Editing an antibody Fv against a cyanobacterial nucleotidyl transferase domain protein

The surface covered by this antibody was formed by two largely helical stretches of the target and their adjoining loops, where charged and polar side chains lay among a few hydrophobic ones. The target was a polymerase nucleotidyl transferase domain-containing protein from Cyanophyceae. All structures and binding outcomes here were computed by a model, and none was measured experimentally.

Target sequence: MNIQKKSSNFIQQRLKLSPIDITNICEQWKIKKMSLFGSILREDFNHNSDIDILIQFAPYARQGLLTLAKLKHHLEDMTQRSVDIVVQESVENSENWIRKEEILNTAQIIYEQR

Starting Fv: VH: EVQLQESGAELMKPGASVKISCKATGYTVTDYRMEWIKQRPGHSLEWIGEIYPYFNDTYYNEKVKGKVTFTADASSNTAYMQLSSLTSEDSAVYYCARRPFFLDYWGQGTTLTVSS VL: DIELTQSPATLSVTPGDSVSLSCRASQSIKEKLHWYQQKSHESPRLLIKYTDELQSGIPSRFSGSGSGTDFTLSINSVETEDFGVYFCQQSDKQPRTFGGGTKLDIK

Backbone model:
Amino acid sequence: MNIQKKSSNFIQQRLKLSPIDITNICEQWKIKKMSLFGSILREDFNHNSDIDILIQFAPYARQGLLTLAKLKHHLEDMTQRSVDIVVQESVENSENWIRKEEILNTAQIIYEQR
Amino acid sequence: EVQLQESGAELMKPGASVKISCKATGYTVTDYRMEWIKQRPGHSLEWIGEIYPYFNDTYYNEKVKGKVTFTADASSNTAYMQLSSLTSEDSAVYYCARRPFFLDYWGQGTTLTVSS
Amino acid sequence: DIELTQSPATLSVTPGDSVSLSCRASQSIKEKLHWYQQKSHESPRLLIKYTDELQSGIPSRFSGSGSGTDFTLSINSVETEDFGVYFCQQSDKQPRTFGGGTKLDIK
């Protein structure tokens, strides 16, 4: 199920992933929620900027360093940009208050299963 | 099921233009990137470029810039590659191929023969 | 452009043999290497994506390995339907170049 949150046209143009690309990635990698954060949401985004993605995996989905590295590289192929993937549970358990609040409060959902 | 059906073989004269079609069935052509690949007899596969119709983006190998144009038509669910100013070096089989992350479905190929 | 050098150019084997085909990149392409099979008078078919991910419907006797610049396609116990030409392709940078191919002949 592709549940697209309202996003501005400029974010879609920056991401360069169609709704079906997003759905396919999320189904293949068992992602329950995918959100964008960082400069892609701001006016300082440019051709050198990374894409910062926040992921919540579905219950019982297995994840590991190899899985995240492969997902990162698939997304980099599609977007032709460097991609940084952050797992939501990792951020929620972080002792870095500033990073935690910046990511969780600013992230914009682009896919959510339900 | 996903299928890519290319137009039939073409016999062309030097200097002419040709438009090769790639009709998609089983999916919507605007949802995926499509790449075009050239294969001359005795040669390897050569990447010509891609179109991402959802964003109307095209990317061409520099070696073919100015010779090739990609388009896509949502109403007929068909992608197109136009080759201009044909020479004998353009004689080859041309494939369209769908790309989500890799080339998962290929057309059957269109043989182009350019003879004087 | 990133060059992919495949070796050997031709490999003759008896059915049941196990073989390895090499693809070497002129610079690191991480794991962004894909393998295709092209049988005579057919279009290419995807076998392996991202170095080691077997495409759905491809027999498990095919496997891939490698990283960075050196990659290998392995076929365990070659069958008669496996003969043809095998191409590697990189997707790290445009143009997404192909290797020169390895022809697998069954003898």

Binder residues carry the label HC for the heavy chain or LC for the light chain, and unlabelled residues belong to the target. Numbering runs sequentially along each chain and follows no antibody scheme. Each trial was made on the best design so far and compared with it, and its edits were carried forward only if they were favored.

1. LC Asp92Lys/Lys93Gln left predicted binding about the same. LC Asp92 had only grazed target Asp77, and neither new side chain made a steady contact, which may explain why the charge changes were tolerated. The salt bridge from LC Lys30 to Glu76 disappeared without evident cost.

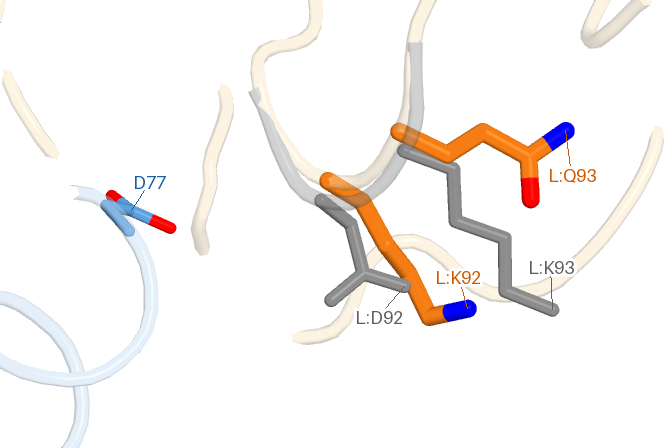
LC Asp92Lys/Lys93Gln near target Asp77, with old side chains in gray, new ones in orange and target residues in blue. In every panel, a dashed line is a polar contact in that particular model; the text goes by what most predictions agree on, which may be fewer bonds.

2. HC Tyr52Leu/Tyr54Phe with LC Ser91Ala was neither favored nor disfavored by the calculation. HC Leu52 lost the tyrosine's hydrogen bonds to target Ser18 and Asp21, while HC Phe54 still lay against Ser18 and Pro19. Asp77 lost its hydrogen bond from LC Ser91 and its salt bridge with LC Lys32, but paired with HC Arg99, perhaps in compensation.

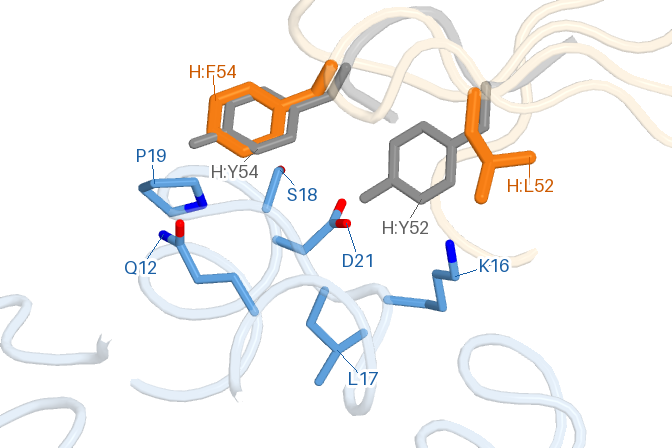
HC Tyr52Leu/Tyr54Phe with target Ser18, Pro19, Asp21 and their neighbors.

3. HC Asp31Trp/Arg99Lys with LC Asp52Lys was expected to bind about as well as the starting design. HC Trp31 rested on target Pro19 and Ile20 but lacked the earlier backbone hydrogen bond to Ser18, and HC Lys99 made no steady contact. Reversing the charge of LC Asp52 removed its salt bridge to Lys70, so that pair appeared dispensable in this combination.

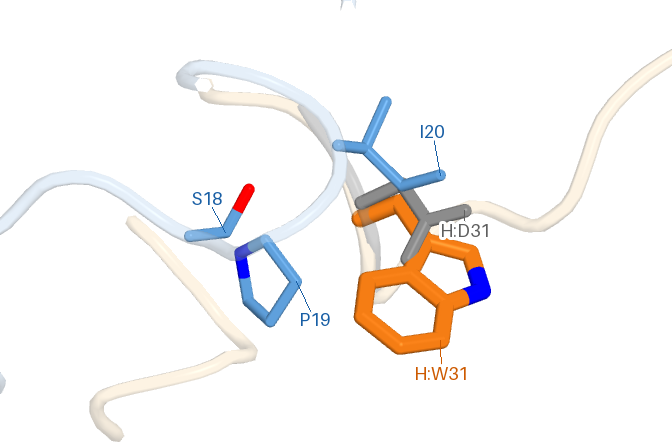
HC Asp31Trp beside target Ser18, Pro19 and Ile20.

4. HC Tyr54His/Phe101Glu with LC Glu31His made no clear difference to the calculation. HC Phe101 had lain against target Ile25, His74 and Met78. Glutamate lost Ile25 but kept the other two and hydrogen-bonded to His74, possibly trading hydrophobic contact for a polar one. HC His54 still touched Ser18, and LC His31 touched His73 without the former hydrogen bond.

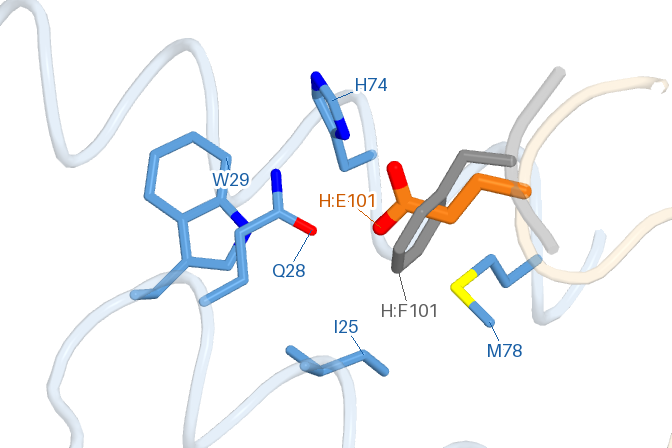
HC Phe101Glu among target Ile25, Gln28, Trp29, His74 and Met78.

5. HC Tyr54Asn/Phe101Leu was expected to be a weaker binder. The edits removed one aromatic ring from target Ser18 and Pro19 and another from Ile25, His74 and Met78. The variant could not be placed reliably, so its contacts were unknown. Both positions had accepted other residues, which left the cause unclear.

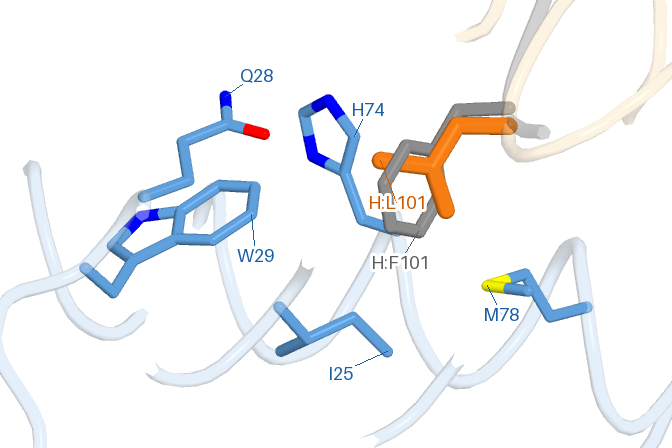
HC Phe101Leu with target Ile25, His74, Met78 and nearby residues.

6. HC Arg99Met with LC Tyr50Lys/Asp92Glu was strongly disfavored by the calculation. LC Tyr50 had contacted target His74 and hydrogen-bonded to Asp77, whereas the other two residues had only brushed Asp77. Losing the tyrosine was therefore a plausible cause, although there was no trustworthy model of the complex and the edits were not tested separately.

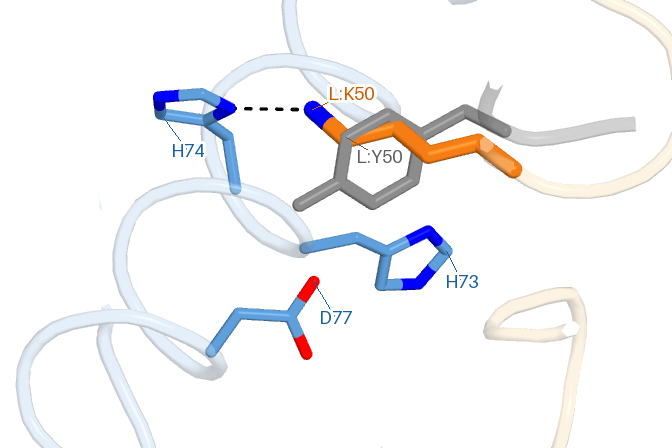
LC Tyr50Lys with target His73, His74 and Asp77.

7. HC Phe55Glu/Arg99Lys gave a design expected to be a much weaker binder, with no dependable placement on the target. HC Phe55 had spread its ring across target Gln12, Lys16, Leu17 and Ser18, a surface that a flexible, charged glutamate would probably cover poorly. Because HC Arg99Lys had been tolerated in trial 3, suspicion fell mainly on the loss of the ring.

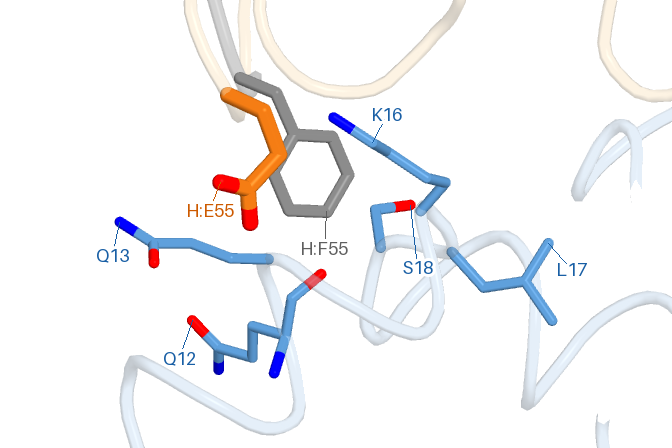
HC Phe55Glu with target Gln12, Gln13, Lys16, Leu17 and Ser18.

8. LC Lys32Ile/Thr51Ala was favored by the calculation and became the best design so far. LC Ile32 kept the lysine's contact with target His73 and Asp77 while giving up salt bridges to Glu76 and Asp77, and HC Arg99 now paired with Asp77. HC Phe101 also exchanged contact with His74 for Asn24. Isoleucine may have covered this spot without the cost of stripping water from a charge. LC position 51 made no steady contact before or after, but could have contributed through loop shape.

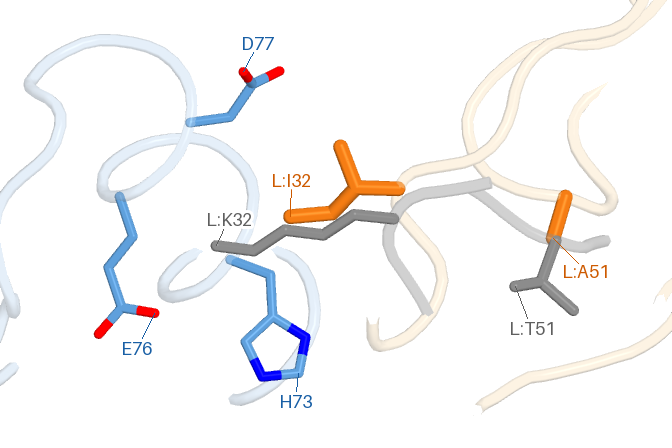
LC Lys32Ile/Thr51Ala near target His73, Glu76 and Asp77.

9. With LC Lys30Thr/Tyr50His/Glu53Gln, the Fv was expected to be a far weaker binder. Each edit removed a polar link to the target: LC Thr30 lost the salt bridge to Glu76, LC His50 the hydrogen bond to Asp77, and LC Gln53 the salt bridge to Lys70. The shorter histidine bonded to His74 instead. The Glu76 bridge had been lost harmlessly before, so the changes at Asp77 and Lys70 seemed more important.

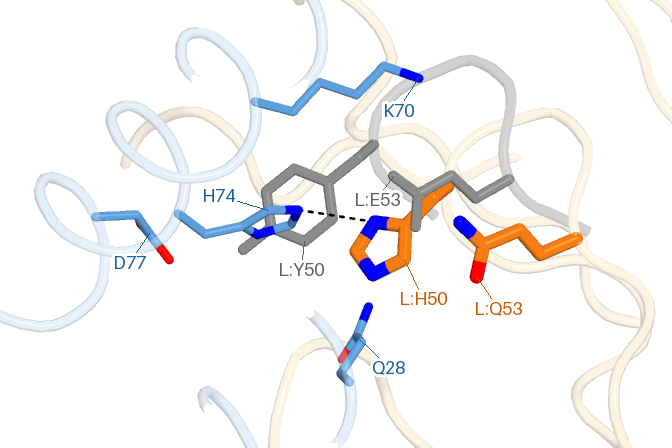
LC Tyr50His/Glu53Gln with target Gln28, Lys70, His74 and Asp77.

10. HC Arg33Ser with LC Glu31Lys/Asp52Glu was heavily disfavored, and the calculation found no convincing arrangement of the complex. HC Arg33 had tied both stretches of the site together, pairing with target Asp21 and hydrogen-bonding to the backbones of Lys16 and Met78. Serine was presumably too short to replace it. The LC edits also altered partners of His73 and Lys70 and may have added to the loss.

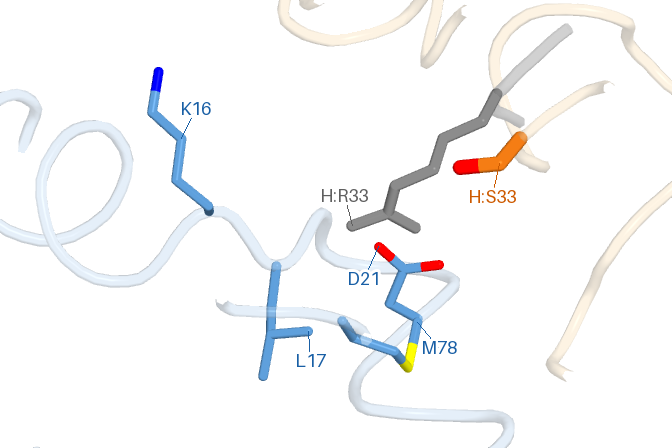
HC Arg33Ser with target Lys16, Leu17, Asp21 and Met78.

11. HC Phe102Gly with LC Lys93Gln/Gln94Phe was expected to be a stronger binder, and all three edits were carried forward. LC Gln94 had scarcely reached target Gln80, whereas phenylalanine settled against it, probably offering a broad face to the flat amide. LC Gln93 only skimmed Gln80, and HC position 102 had no steady contact in either form. Elsewhere, LC Glu53 swapped its Lys70 salt bridge for a hydrogen bond to His74. The new ring was the most direct explanation, but its effect was not isolated.

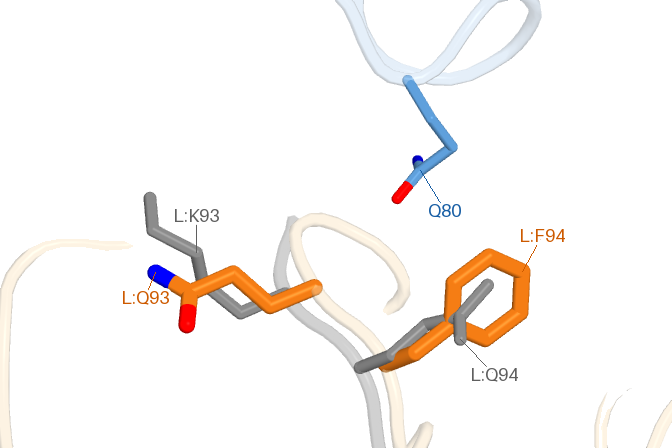
LC Lys93Gln/Gln94Phe beside target Gln80.

12. HC Arg33Tyr/Tyr54Leu with LC Tyr50Asp was disfavored by a wide margin and yielded no reliable complex. The edits took away the arginine that paired with target Asp21, the HC tyrosine that met Gln12, Ser18 and Pro19, and the LC tyrosine that bonded to Asp77. Any of these losses could have mattered, and the new aspartate may also have been repelled by Asp77.

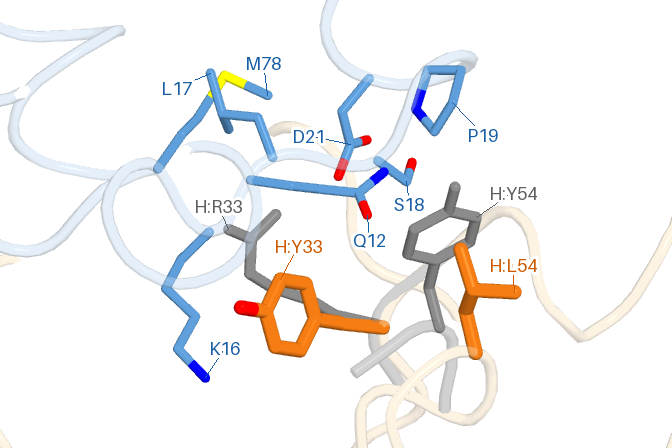
HC Arg33Tyr/Tyr54Leu, laid onto the earlier design's pose, with target Gln12, Lys16, Ser18, Asp21 and Met78.

13. HC Asp31Ser/Tyr52Arg/Phe55Leu produced what was expected to be a weaker binder. HC Ser31 preserved the contacts with target Ser18 and Ile20. HC Arg52 exchanged the tyrosine's contacts with Leu17, Ser18 and Asp21 for a hydrogen bond to the Lys16 backbone, and HC Leu55 retained only Lys16 from the phenylalanine's broad patch. Since HC Tyr52 had been replaceable in trial 2, the shrunken patch was a likely contributor, though arginine may have brought its own penalty.

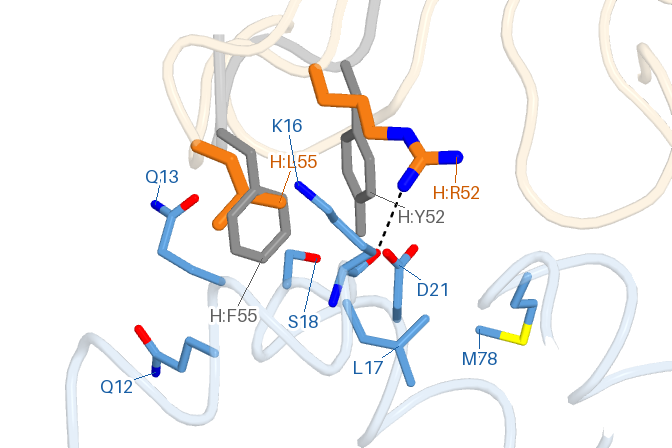
HC Tyr52Arg/Phe55Leu with target Gln12, Lys16, Leu17, Ser18 and Asp21.

14. HC Phe55Trp with LC Asp52Gly was disfavored by the calculation. Tryptophan still covered target Gln12, Gln13, Lys16 and Leu17, but not Ser18. The salt bridge from HC Arg33 to Asp21 and the hydrogen bond from HC Tyr54 to Gln12 also vanished, suggesting that the larger ring disturbed its neighbors. LC Gly52 lost the Lys70 salt bridge, a loss tolerated in trial 3.

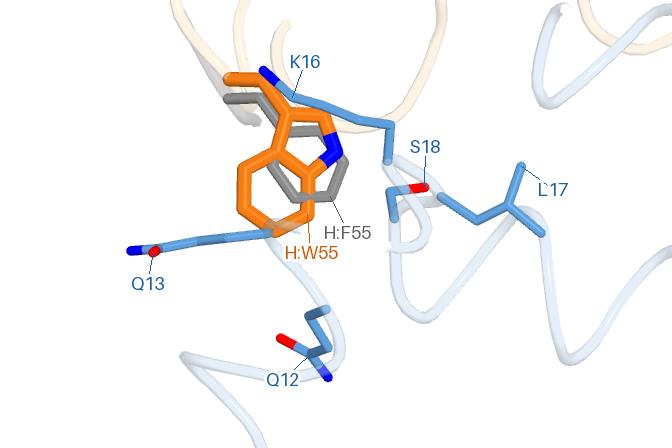
HC Phe55Trp with target Gln12, Gln13, Lys16, Leu17 and Ser18.

15. HC Pro53Ala/Pro100Leu with LC Glu31Asp was favored and became the best design so far. LC Asp31 kept the glutamate's hydrogen bond to target His73 and added a salt bridge to Lys70. That lysine also regained its bridge with LC Glu53 and bonded to the backbone of LC Tyr50. HC Leu100 leaned on Asn24, where proline had only grazed Met78, and HC position 53 remained without steady contact. The shorter acid may have helped gather partners around Lys70, although replacing the prolines could also have let the HC loops settle differently.

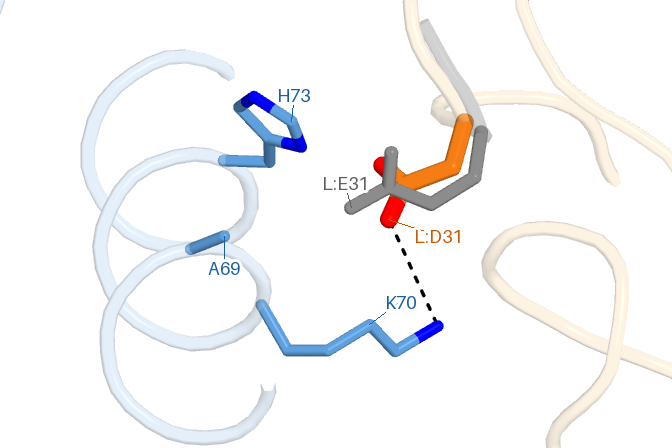
LC Glu31Asp beside target Ala69, Lys70 and His73.

16. HC Phe55Tyr with LC Tyr50Asp was expected to be a much weaker binder. HC Tyr55 gained hydrogen bonds to the backbones of target Gln12 and Leu17 but lost contact with Ser18. LC Asp50 bonded to His74, giving up the tyrosine's hydrogen bonds to Lys70 and Asp77, while LC Arg96 paired with Asp77. The new polar links apparently did not make up for the losses, consistent with the earlier variants lacking LC Tyr50.

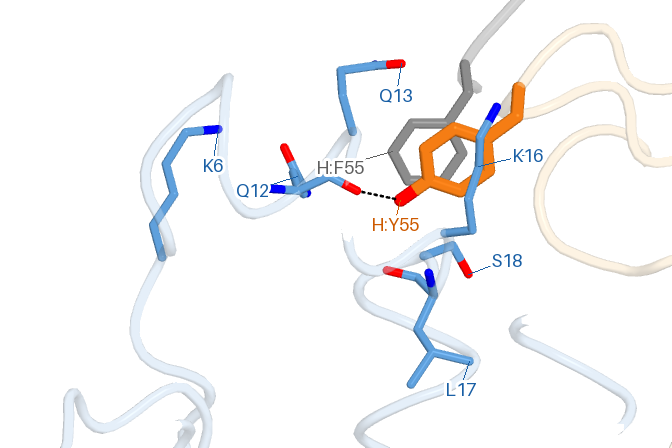
HC Phe55Tyr with target Gln12, Lys16, Leu17, Ser18 and surrounding residues.

17. LC Asp31Glu/Arg96Phe was disfavored by the calculation and was not kept. LC Glu31 held on to target His73 but lost the Lys70 salt bridge, and the LC Tyr50 backbone lost its bond to Lys70 as well. This supported the idea that the shorter acid fitted better. However, LC Phe96 also replaced a positive charge near Asp77 with a ring against Gln80, and HC Phe101 lost contact with Met78, so the cause remained uncertain.

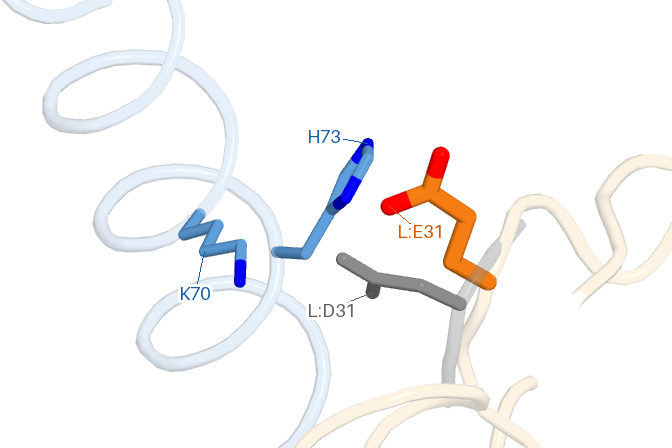
LC Asp31Glu beside target Lys70 and His73.

The best design overall came from trial 15. It carried HC Pro53Ala/Pro100Leu/Phe102Gly and LC Glu31Asp/Lys32Ile/Thr51Ala/Lys93Gln/Gln94Phe. Its interface was modelled with confidence, and it was expected to be a far stronger binder than the starting Fv.

Final Fv: VH: EVQLQESGAELMKPGASVKISCKATGYTVTDYRMEWIKQRPGHSLEWIGEIYAYFNDTYYNEKVKGKVTFTADASSNTAYMQLSSLTSEDSAVYYCARRLFGLDYWGQGTTLTVSS VL: DIELTQSPATLSVTPGDSVSLSCRASQSIKDILHWYQQKSHESPRLLIKYADELQSGIPSRFSGSGSGTDFTLSINSVETEDFGVYFCQQSDQFPRTFGGGTKLDIK

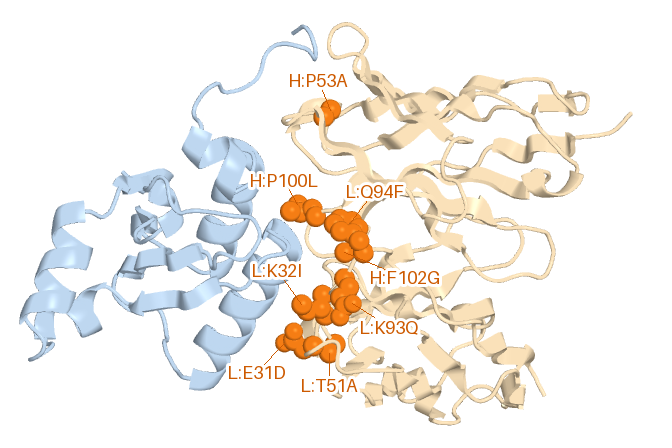
The whole final complex, with the target in pale blue, the binder in pale orange and side chains that differ from the start as orange spheres.

On the heavy chain, the predictions favored keeping HC Arg33, whose long, positive side chain reached target Asp21 and the backbones of Lys16 and Met78, and HC Phe55, whose plain aromatic ring covered the patch from Gln12 to Ser18. On the light chain they favored LC Tyr50, with its ring against His74 and its hydrogen bond to Asp77. Every variant that replaced one of these three was disfavored, though always alongside other edits.

Around that core, the favored combinations placed a short acid at LC position 31 for Lys70 and His73, a nonpolar side chain at LC position 32 against His73 and Asp77, an aromatic ring at LC position 94 against Gln80, and leucine at HC position 100 against Asn24. HC positions 31, 52, 54 and 101 touched the target but accepted some substitutions. The predictions argued against shortening or neutralizing HC Arg33, changing the size or polarity of HC Phe55, and putting histidine or a charged residue in place of LC Tyr50, even when the replacement formed new hydrogen bonds.